The starting design is a 92-residue helical minibinder that sits against helices and loops of its target, a Bacillota hydrolase from the Cof group of haloacid dehalogenase (HAD) subfamily IIB.

Target sequence: MNKIKLIASDLDGTLLTSQKEITPRLQKALTSIHEMGIFFVPSTGRPFAALPTCVKELPFLKYVITSNGAAVYDAEQKQNLFQSLLSAEAVEKTVKTVKGLPILTEFFIDGKAYISQDAYDNLSRYHLTDTHMKYTRATRIPLSDFWGALEKQKDILENINLVFSDMELKDHIWQTLKETGLASVTASSEKNIEVTSLMATKAHALSHLCGILDIPRGNVLALGDRDNDLPMLEFAGTGVAMENGEDHIKKVADFVTKSCDDFGAAIVLEQIIEKGELS

Starting design: MKYTLKDVEGLTSRERYEKIKDYLLEIYSKEFDAKPEEVVELFKALGAELTEEQIEKIKNNPELVKKLKSYQVMFGDNPDFDGILTKVLRKS

Predicted complex (target, then binder):
Amino acid sequence: MNKIKLIASDLDGTLLTSQKEITPRLQKALTSIHEMGIFFVPSTGRPFAALPTCVKELPFLKYVITSNGAAVYDAEQKQNLFQSLLSAEAVEKTVKTVKGLPILTEFFIDGKAYISQDAYDNLSRYHLTDTHMKYTRATRIPLSDFWGALEKQKDILENINLVFSDMELKDHIWQTLKETGLASVTASSEKNIEVTSLMATKAHALSHLCGILDIPRGNVLALGDRDNDLPMLEFAGTGVAMENGEDHIKKVADFVTKSCDDFGAAIVLEQIIEKGELS
Amino acid sequence: MKYTLKDVEGLTSRERYEKIKDYLLEIYSKEFDAKPEEVVELFKALGAELTEEQIEKIKNNPELVKKLKSYQVMFGDNPDFDGILTKVLRKS
């Protein structure tokens, strides 16, 4: 059995209670893990800015896998250690598929979102709700030469977001982009498609971080509760599922701990503090 | 097949991955039409030491092939890619 040197943990449903808190028991365990020289790495779908205050304010927080693995943020240096960006080929194929169609197209660089000036000035064309239009005007940066700017920066795009008013068109575009195999194709709402790097996964981010830190997977413990955690649990030498997790995740994990509301993560950390490993 | 095991012999895991990455992504991008044999050869190029039993398990399970195609993208540059595959195949 290998002594644990790095612990990766999902937040929602794993490290955090259902009330989105870190319990005093878990806080104590996290402090002890840090004092032993063990890396603790939150692994979350959230961007760093959206982490709960209780997580952001952990005094020893250094590496955080953010945005489902699209980035690993270094909280000490206050910048990304690395990112998984869209390939130029994935960007080119996406543009060819959507340009000229009635699709609100947005691209992201350094966490900033851009749209065309024409779209910005004519948002009603896209049949958005009033709330969505206000959000778009408040958060998106209009560009007079949107497609030219996209082309010049096609190597540094984090995400392309596509917003649809025509759901048959959305279904067609979804299938077309998915069939390229060049990018991950997902949705956060009924009306959108998000196009991201194939490498933007928690598992890849953890594997790459371990390579940078020179930590073999046999010295890694991972905690999670859902499908997007599964590859991370299988990567780790010790994969731990939460009792509140899905049954198929628990079957694949090496261990099952109590639920996130029953000190599940703290119990695991306490065993590592005592014994250096789970048994 | 663009690469042979000879082309990656003696390389580090990162070097092997970088050398075959374009072909690996091409096989992935063909909408998962890659034959199990091609996937097995890529695993070997990434450092996997597959038994005949493991190769047969891969060849006889389309859902496993789909999963493992994504895992070679996620973990192909890891020096213990063989260990990851062994763990996954044990539980399949």

All structures and binding outcomes here are computed predictions, with no measurements behind them.

The binder's fourth helix lies at the center of the site. Its M74 rests on target T201 and P231, and F75 touches target A203, S207, P231 and F235. Target E234 takes a salt bridge from binder K67 and a hydrogen bond from Y71. Further along the binder, D80 pairs with target R217, I84 lies against target R217 and F235, and K87 and K91 pair with target D254. The binder's first helix covers target G181, L198 and M199. Throughout, residues numbered above 92 are the target's, and the rest are the binder's.

Given N78F and D82N, the first variant is expected to fall far short of the starting design in binding the target. Loop residue N78 originally hydrogen-bonds to target S207, while D82 has no stable contact. Phenylalanine cannot make that bond and needs more room, which may matter, but the variant has no reliable placement on the target to confirm it.

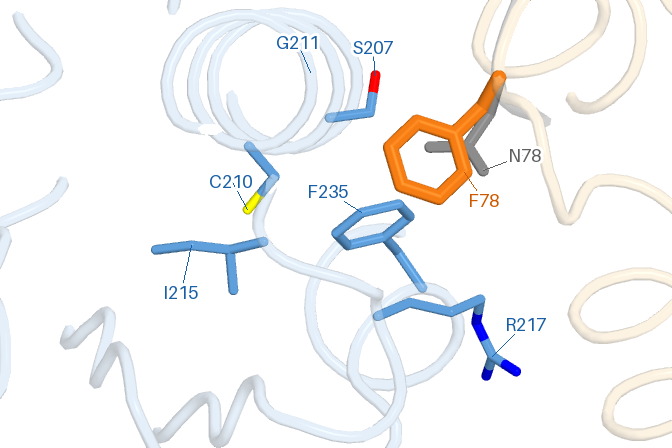
N78F is shown with the old side chain gray, the new one orange, and target residues, including S207, R217 and F235, blue. These views use one predicted model apiece and draw its polar contacts as dashes; the text goes by what most predictions agree on, which may be fewer bonds.

As a result of L42A, F75Y and D80H, predicted affinity decreases sharply. No dependable complex emerges. Tyrosine adds a hydroxyl where F75 meets a mostly nonpolar patch, histidine gives up the charge that pairs D80 with target R217, and shortening L42, which is off the interface, could loosen the binder's own packing. Any of these could be responsible.

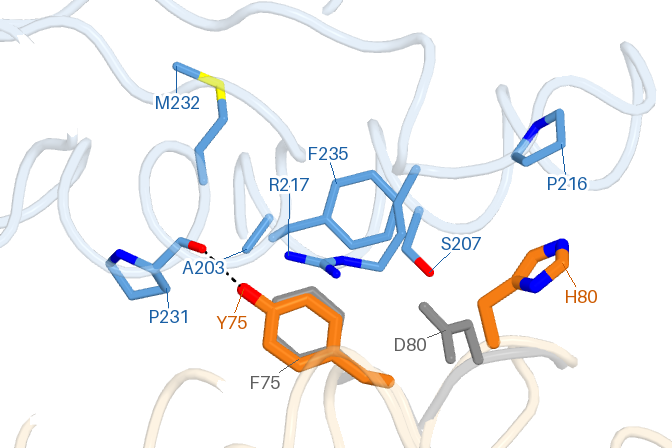
F75Y and D80H are shown with target A203, S207, R217, P231 and F235.

Modeling suggests that M74H, F75W and D77G greatly loosen binding versus the running best, still the starting design. The binding mode becomes uncertain. M74 and F75 both lean on target P231, so a polar histidine beside a bulky tryptophan may fit poorly. D77 only grazes target S207 and H208, though glycine could make its loop floppier.

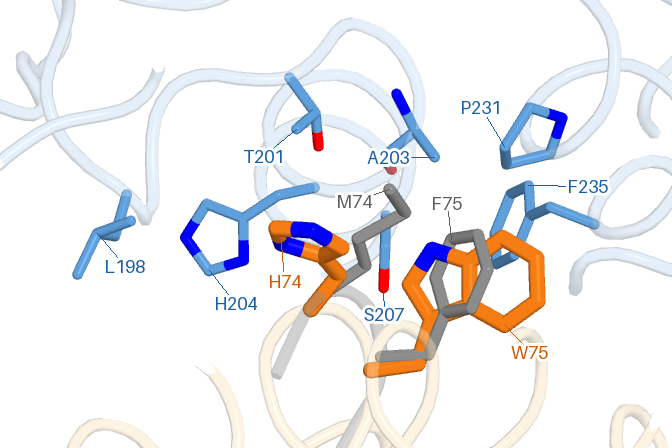
F75W and M74H appear among target T201, A203, H204, P231 and F235.

With M74W and K91V, the variant is expected to bind far less well than the running best. It cannot be placed with confidence. Tryptophan may be too large for the space M74 occupies by target T201 and P231. Valine also cannot reproduce K91's salt bridge to target D254 or a side-chain hydrogen bond to the V252 backbone.

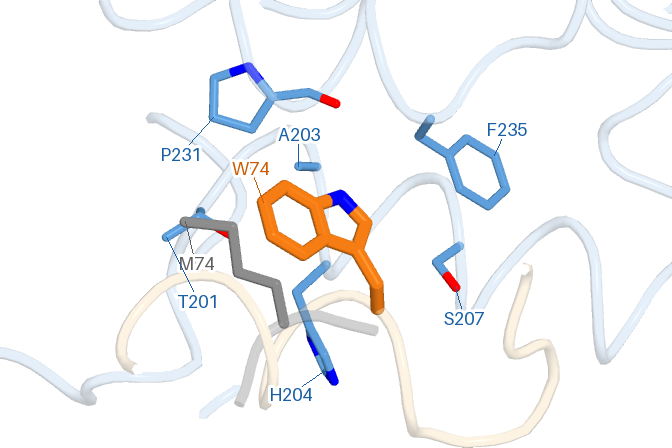
M74W is overlaid on the earlier design's pose, near target T201, H204 and P231.

The edits E31I, M74I and R90N bring a large decrease in predicted affinity. E31 only brushes target E179 and T180, and R90 has no regular partner, so suspicion falls on position 74. Isoleucine branches near the backbone and may not reach target T201 and P231 as methionine does, but without a trustworthy pose this remains a guess.

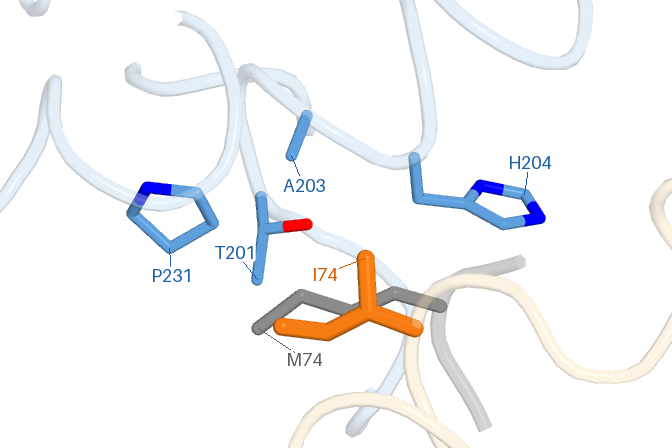
M74I is drawn with target T201, A203, H204 and P231.

The modeled complex suggests that P36A, F43Y and I84V tighten binding, and this variant becomes the running best. V84 keeps isoleucine's contacts with target R217 and F235 using a smaller nonpolar side chain, while positions 36 and 43 stay off the interface. Binder E31 gains a salt bridge to target K178, N78 gains a hydrogen bond to the S207 backbone, and D80 gains packing on P216 but loses its R217 salt bridge. The binder may settle differently, though no single edit can be credited.

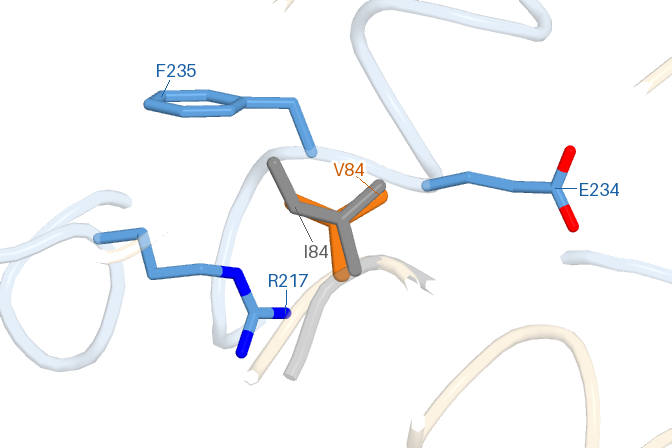
I84V is shown beside target R217, E234 and F235.

Given S29P, D80Y and V88T, the variant is expected to fall well short of the running best. Residue 29 shifts from target G181 to L198, and proline may distort its helix. Y80 still touches target P216 but exchanges its R217 contacts for a hydrogen bond to D214. The more polar T88 hardly reaches target E234, on which valine rests. Binder E31 also loses its salt bridge to K178, V73 its contact with M199, and M74 its backbone bond to H204. A new salt bridge from R90 to target D254 apparently cannot compensate.

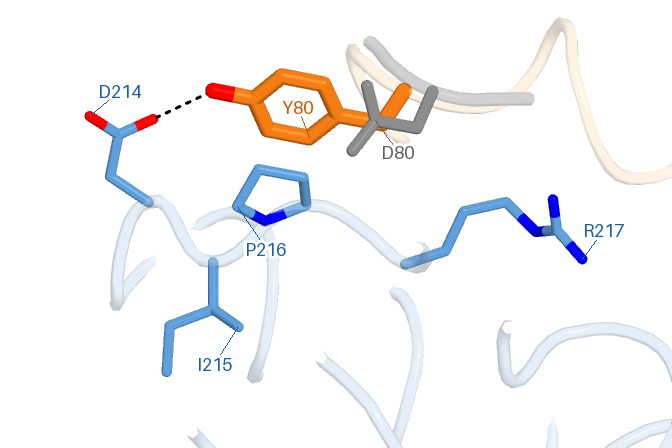
D80Y appears with target D214, I215, P216 and R217.

As a result of M74F and D77E, predicted affinity increases, and both edits are carried forward. F74 keeps target T201 and P231 and adds packing against A203 and H204, although the backbone hydrogen bond to H204 goes. A flat, nonpolar ring plausibly covers this patch better than methionine. E77 hydrogen-bonds to target H208, as D77 does before the edit, and binder S29 gains contact with L198 and a bond to the G181 backbone. The contacts point toward F74, but the edits are not tested separately.

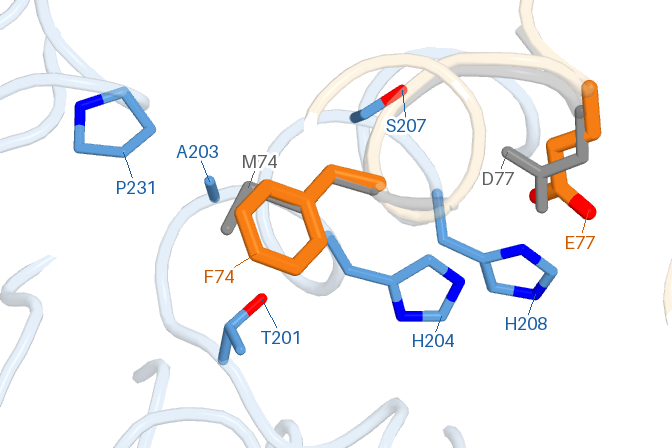
M74F and D77E are shown with target T201, A203, H204, H208 and P231.

The modeled complex suggests that E77T and V84F loosen binding considerably versus the running best. The shorter T77 bonds to target S207 instead of H208, and F84 adds target E234 to its contacts with R217 and F235. D80 regains its R217 salt bridge, but F74 loses P231, F75 loses S207, and N78 loses its bond to the S207 backbone. The larger ring may wedge the central residues away from the target, or the shorter threonine may shift the loop.

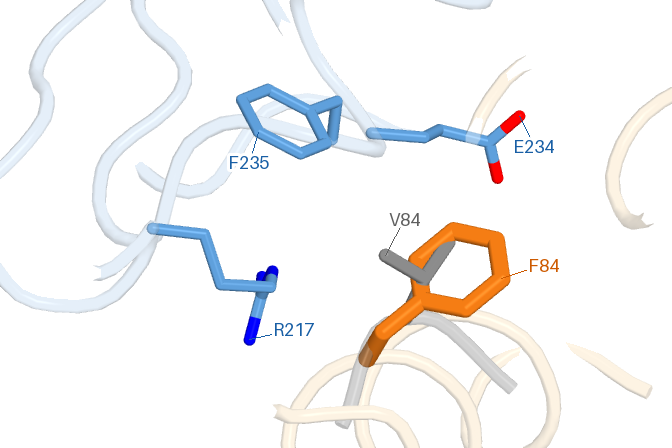
V84F is drawn against target R217, E234 and F235.

Given Y17S, K67R and V84N, the variant is expected to trail the running best by a wide margin. Its position on the target is unresolved. Asparagine puts a polar amide where valine meets target R217 and F235, a likely cost. Arginine keeps the charge that K67 offers target E234 but changes its geometry, and serine removes a ring that only skims target M199.

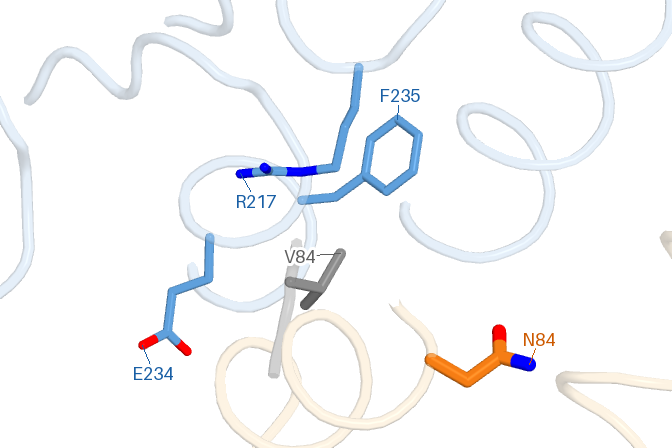
V84N is overlaid on the earlier design's pose, beside target R217, E234 and F235.

With F81L alone, predicted affinity increases, and the edit joins the running best. Neither residue at this fifth-helix position makes lasting contact with the target. Nearby, D80 recovers its salt bridge to target R217 and leaves P216, while N78 loses its hydrogen bonds to target S207. The gain belongs to F81L, but these mixed changes do not clearly explain it; altered packing within the binder is one possibility.

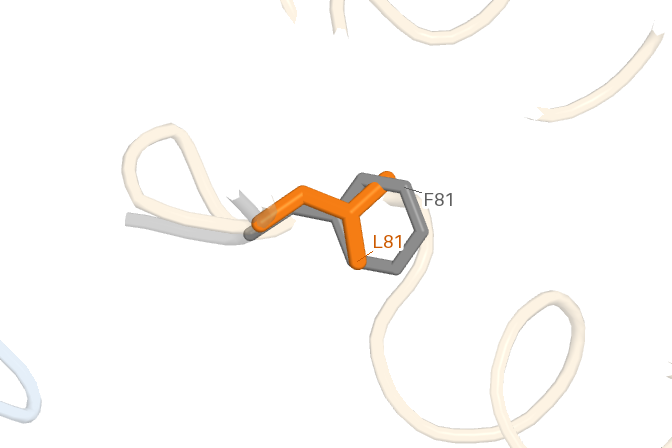
F81L is shown with no target residue close enough to draw.

The modeled complex suggests that L5I and L11M leave binding essentially unchanged, so the running best stands. Both are conservative hydrophobic swaps at loop positions that do not engage the target before or after.

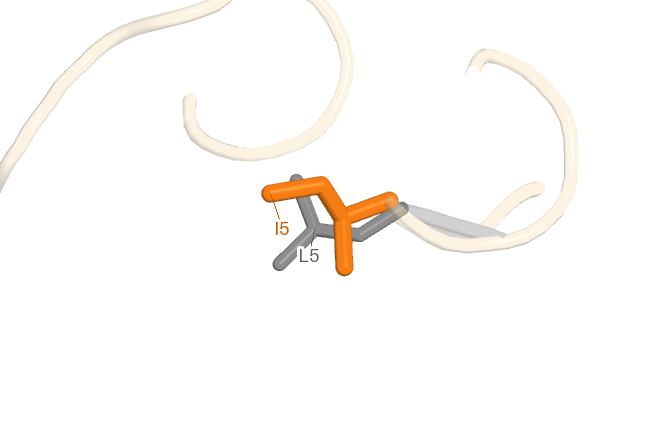
L5I is shown without target residues, as none lies near it.

Given I27V and K69I, the variant is expected to roughly equal the running best, and it is not kept. Both positions belong to helices that meet the target, yet neither makes a steady contact itself. Packing of binder E31 on target K178 and of V84 on target F235 drops out at no evident cost.

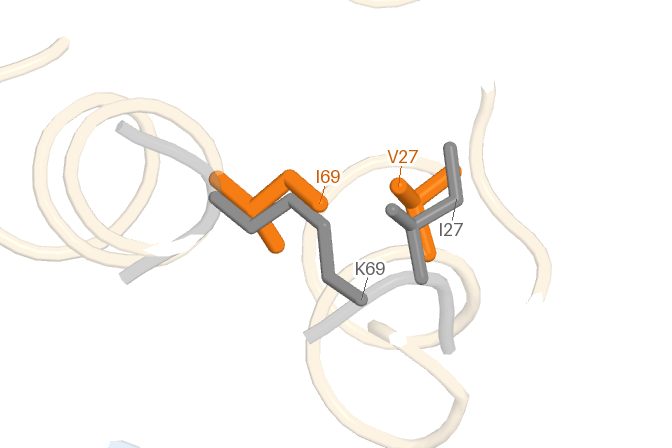
I27V and K69I appear with no target residue in drawing range.

As a result of R14N, L25I and N78L, computed affinity falls steeply. No convincing pose remains. In the running best, L25 lies on target L198 and M199, N78 rests on F235, and R14 scarcely meets H208. Isoleucine's different branching may disturb the first helix's fit, or leucine may not support the loop shape that asparagine allows.

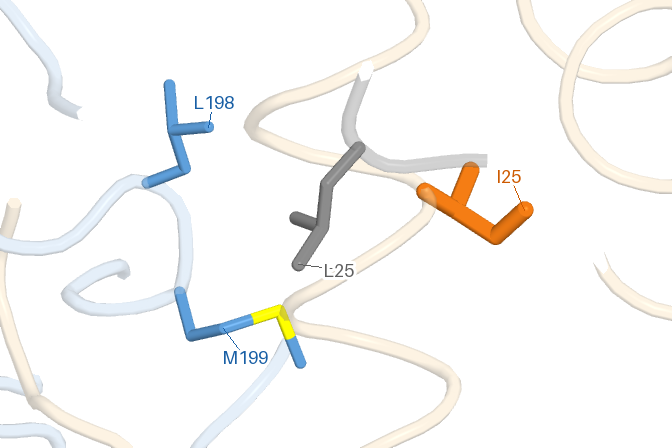
L25I is overlaid on the earlier design's pose, next to target L198 and M199.

The modeled complex suggests that E77K loosens binding versus the running best. Lysine still hydrogen-bonds to target H208, but binder F74 loses contact with target P231. A hydrogen bond at position 77 is evidently not sufficient: the reversed charge or longer side chain may nudge the neighboring helix out of place.

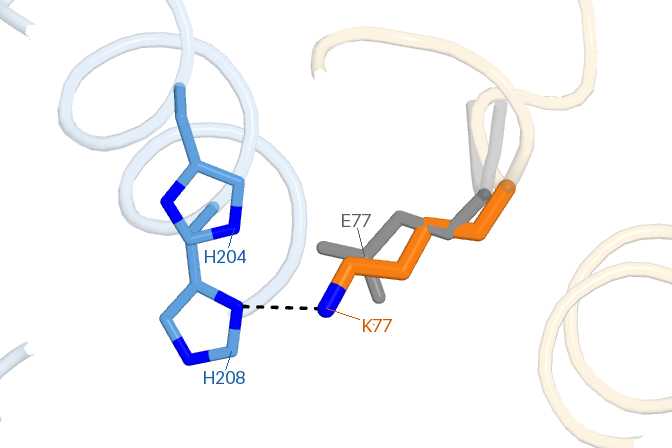
E77K is drawn with target H204 and H208.

With K21G, L25F and E31R, the variant is expected to bind far more weakly than the running best. Its placement is unreliable, and each edit has a plausible cost. Glycine may destabilize the first helix, where K21 lightly touches target M199. Phenylalanine may crowd target L198 and M199, and arginine puts a positive charge where E31 pairs with target K178.

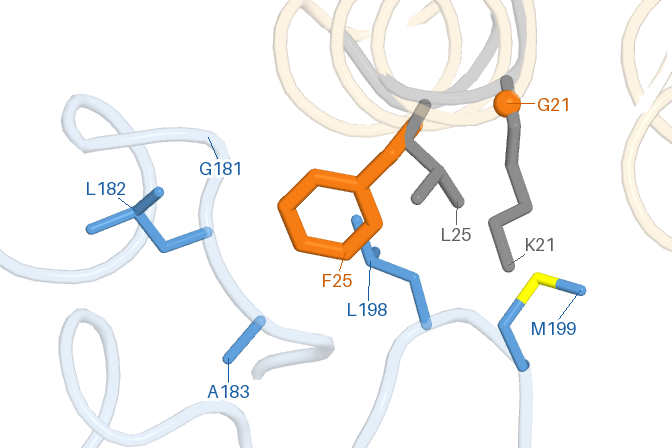
L25F and K21G are overlaid on the earlier design's pose, near target G181, L198 and M199.

After R14E, predicted affinity holds, and the running best stays as it is. R14's marginal contact with target H208 disappears, as does the salt bridge from binder E31 to target K178, which suggests that neither contributes much.

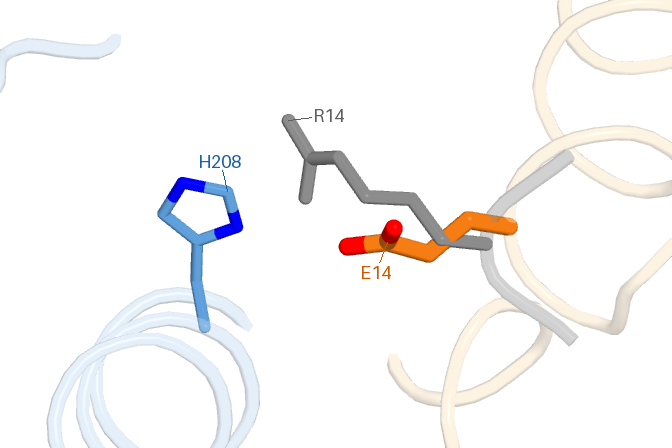
R14E is shown with target H208.

The best design overall is the F81L variant, which also carries P36A, F43Y, M74F, D77E and I84V. It is predicted to bind far better than the starting design, with a confidently modeled interface.

Final design: MKYTLKDVEGLTSRERYEKIKDYLLEIYSKEFDAKAEEVVELYKALGAELTEEQIEKIKNNPELVKKLKSYQVFFGENPDLDGVLTKVLRKS

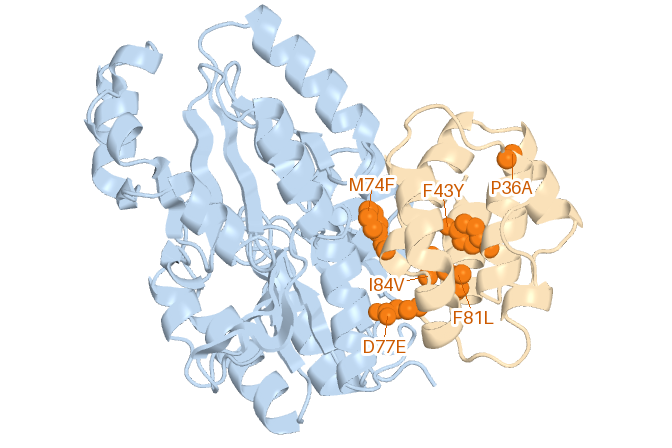
The whole final complex shows the target in pale blue, the binder in pale orange, and side chains that differ from the start as orange spheres.

For this target, the predictions favor a nonpolar aromatic center, with binder F74 and F75 covering target T201, A203, H204, S207, P231 and F235. Next to it they favor a compact hydrophobic residue at 84, against target R217 and F235, glutamate over lysine at 77, facing target H208, and leucine over phenylalanine at 81, off the interface. Around this center the best design keeps complementary charges, with K67 on target E234, D80 on R217 and K87 on D254, while Y71 and V88 also press on E234. Binder Y17, L25, Y28 and V73 supply nonpolar surface for target L198 and M199, with a small, polar S29 at G181. Several of these are never edited, so their value is inferred from contacts alone.

The predictions disfavor variants with histidine, tryptophan or isoleucine at 74, larger rings at 75, hydrophobic residues at 78, aromatic residues at 80, phenylalanine or asparagine at 84, or a reshaped side chain at 25. The same goes for glycine or proline in the first helix. All of these arrive alongside other edits, so each is a caution, with its individual cost unknown. The E31 salt bridge appears dispensable, whereas both variants seen to pull F74 off target P231 have weaker predicted binding, which makes that contact one to preserve.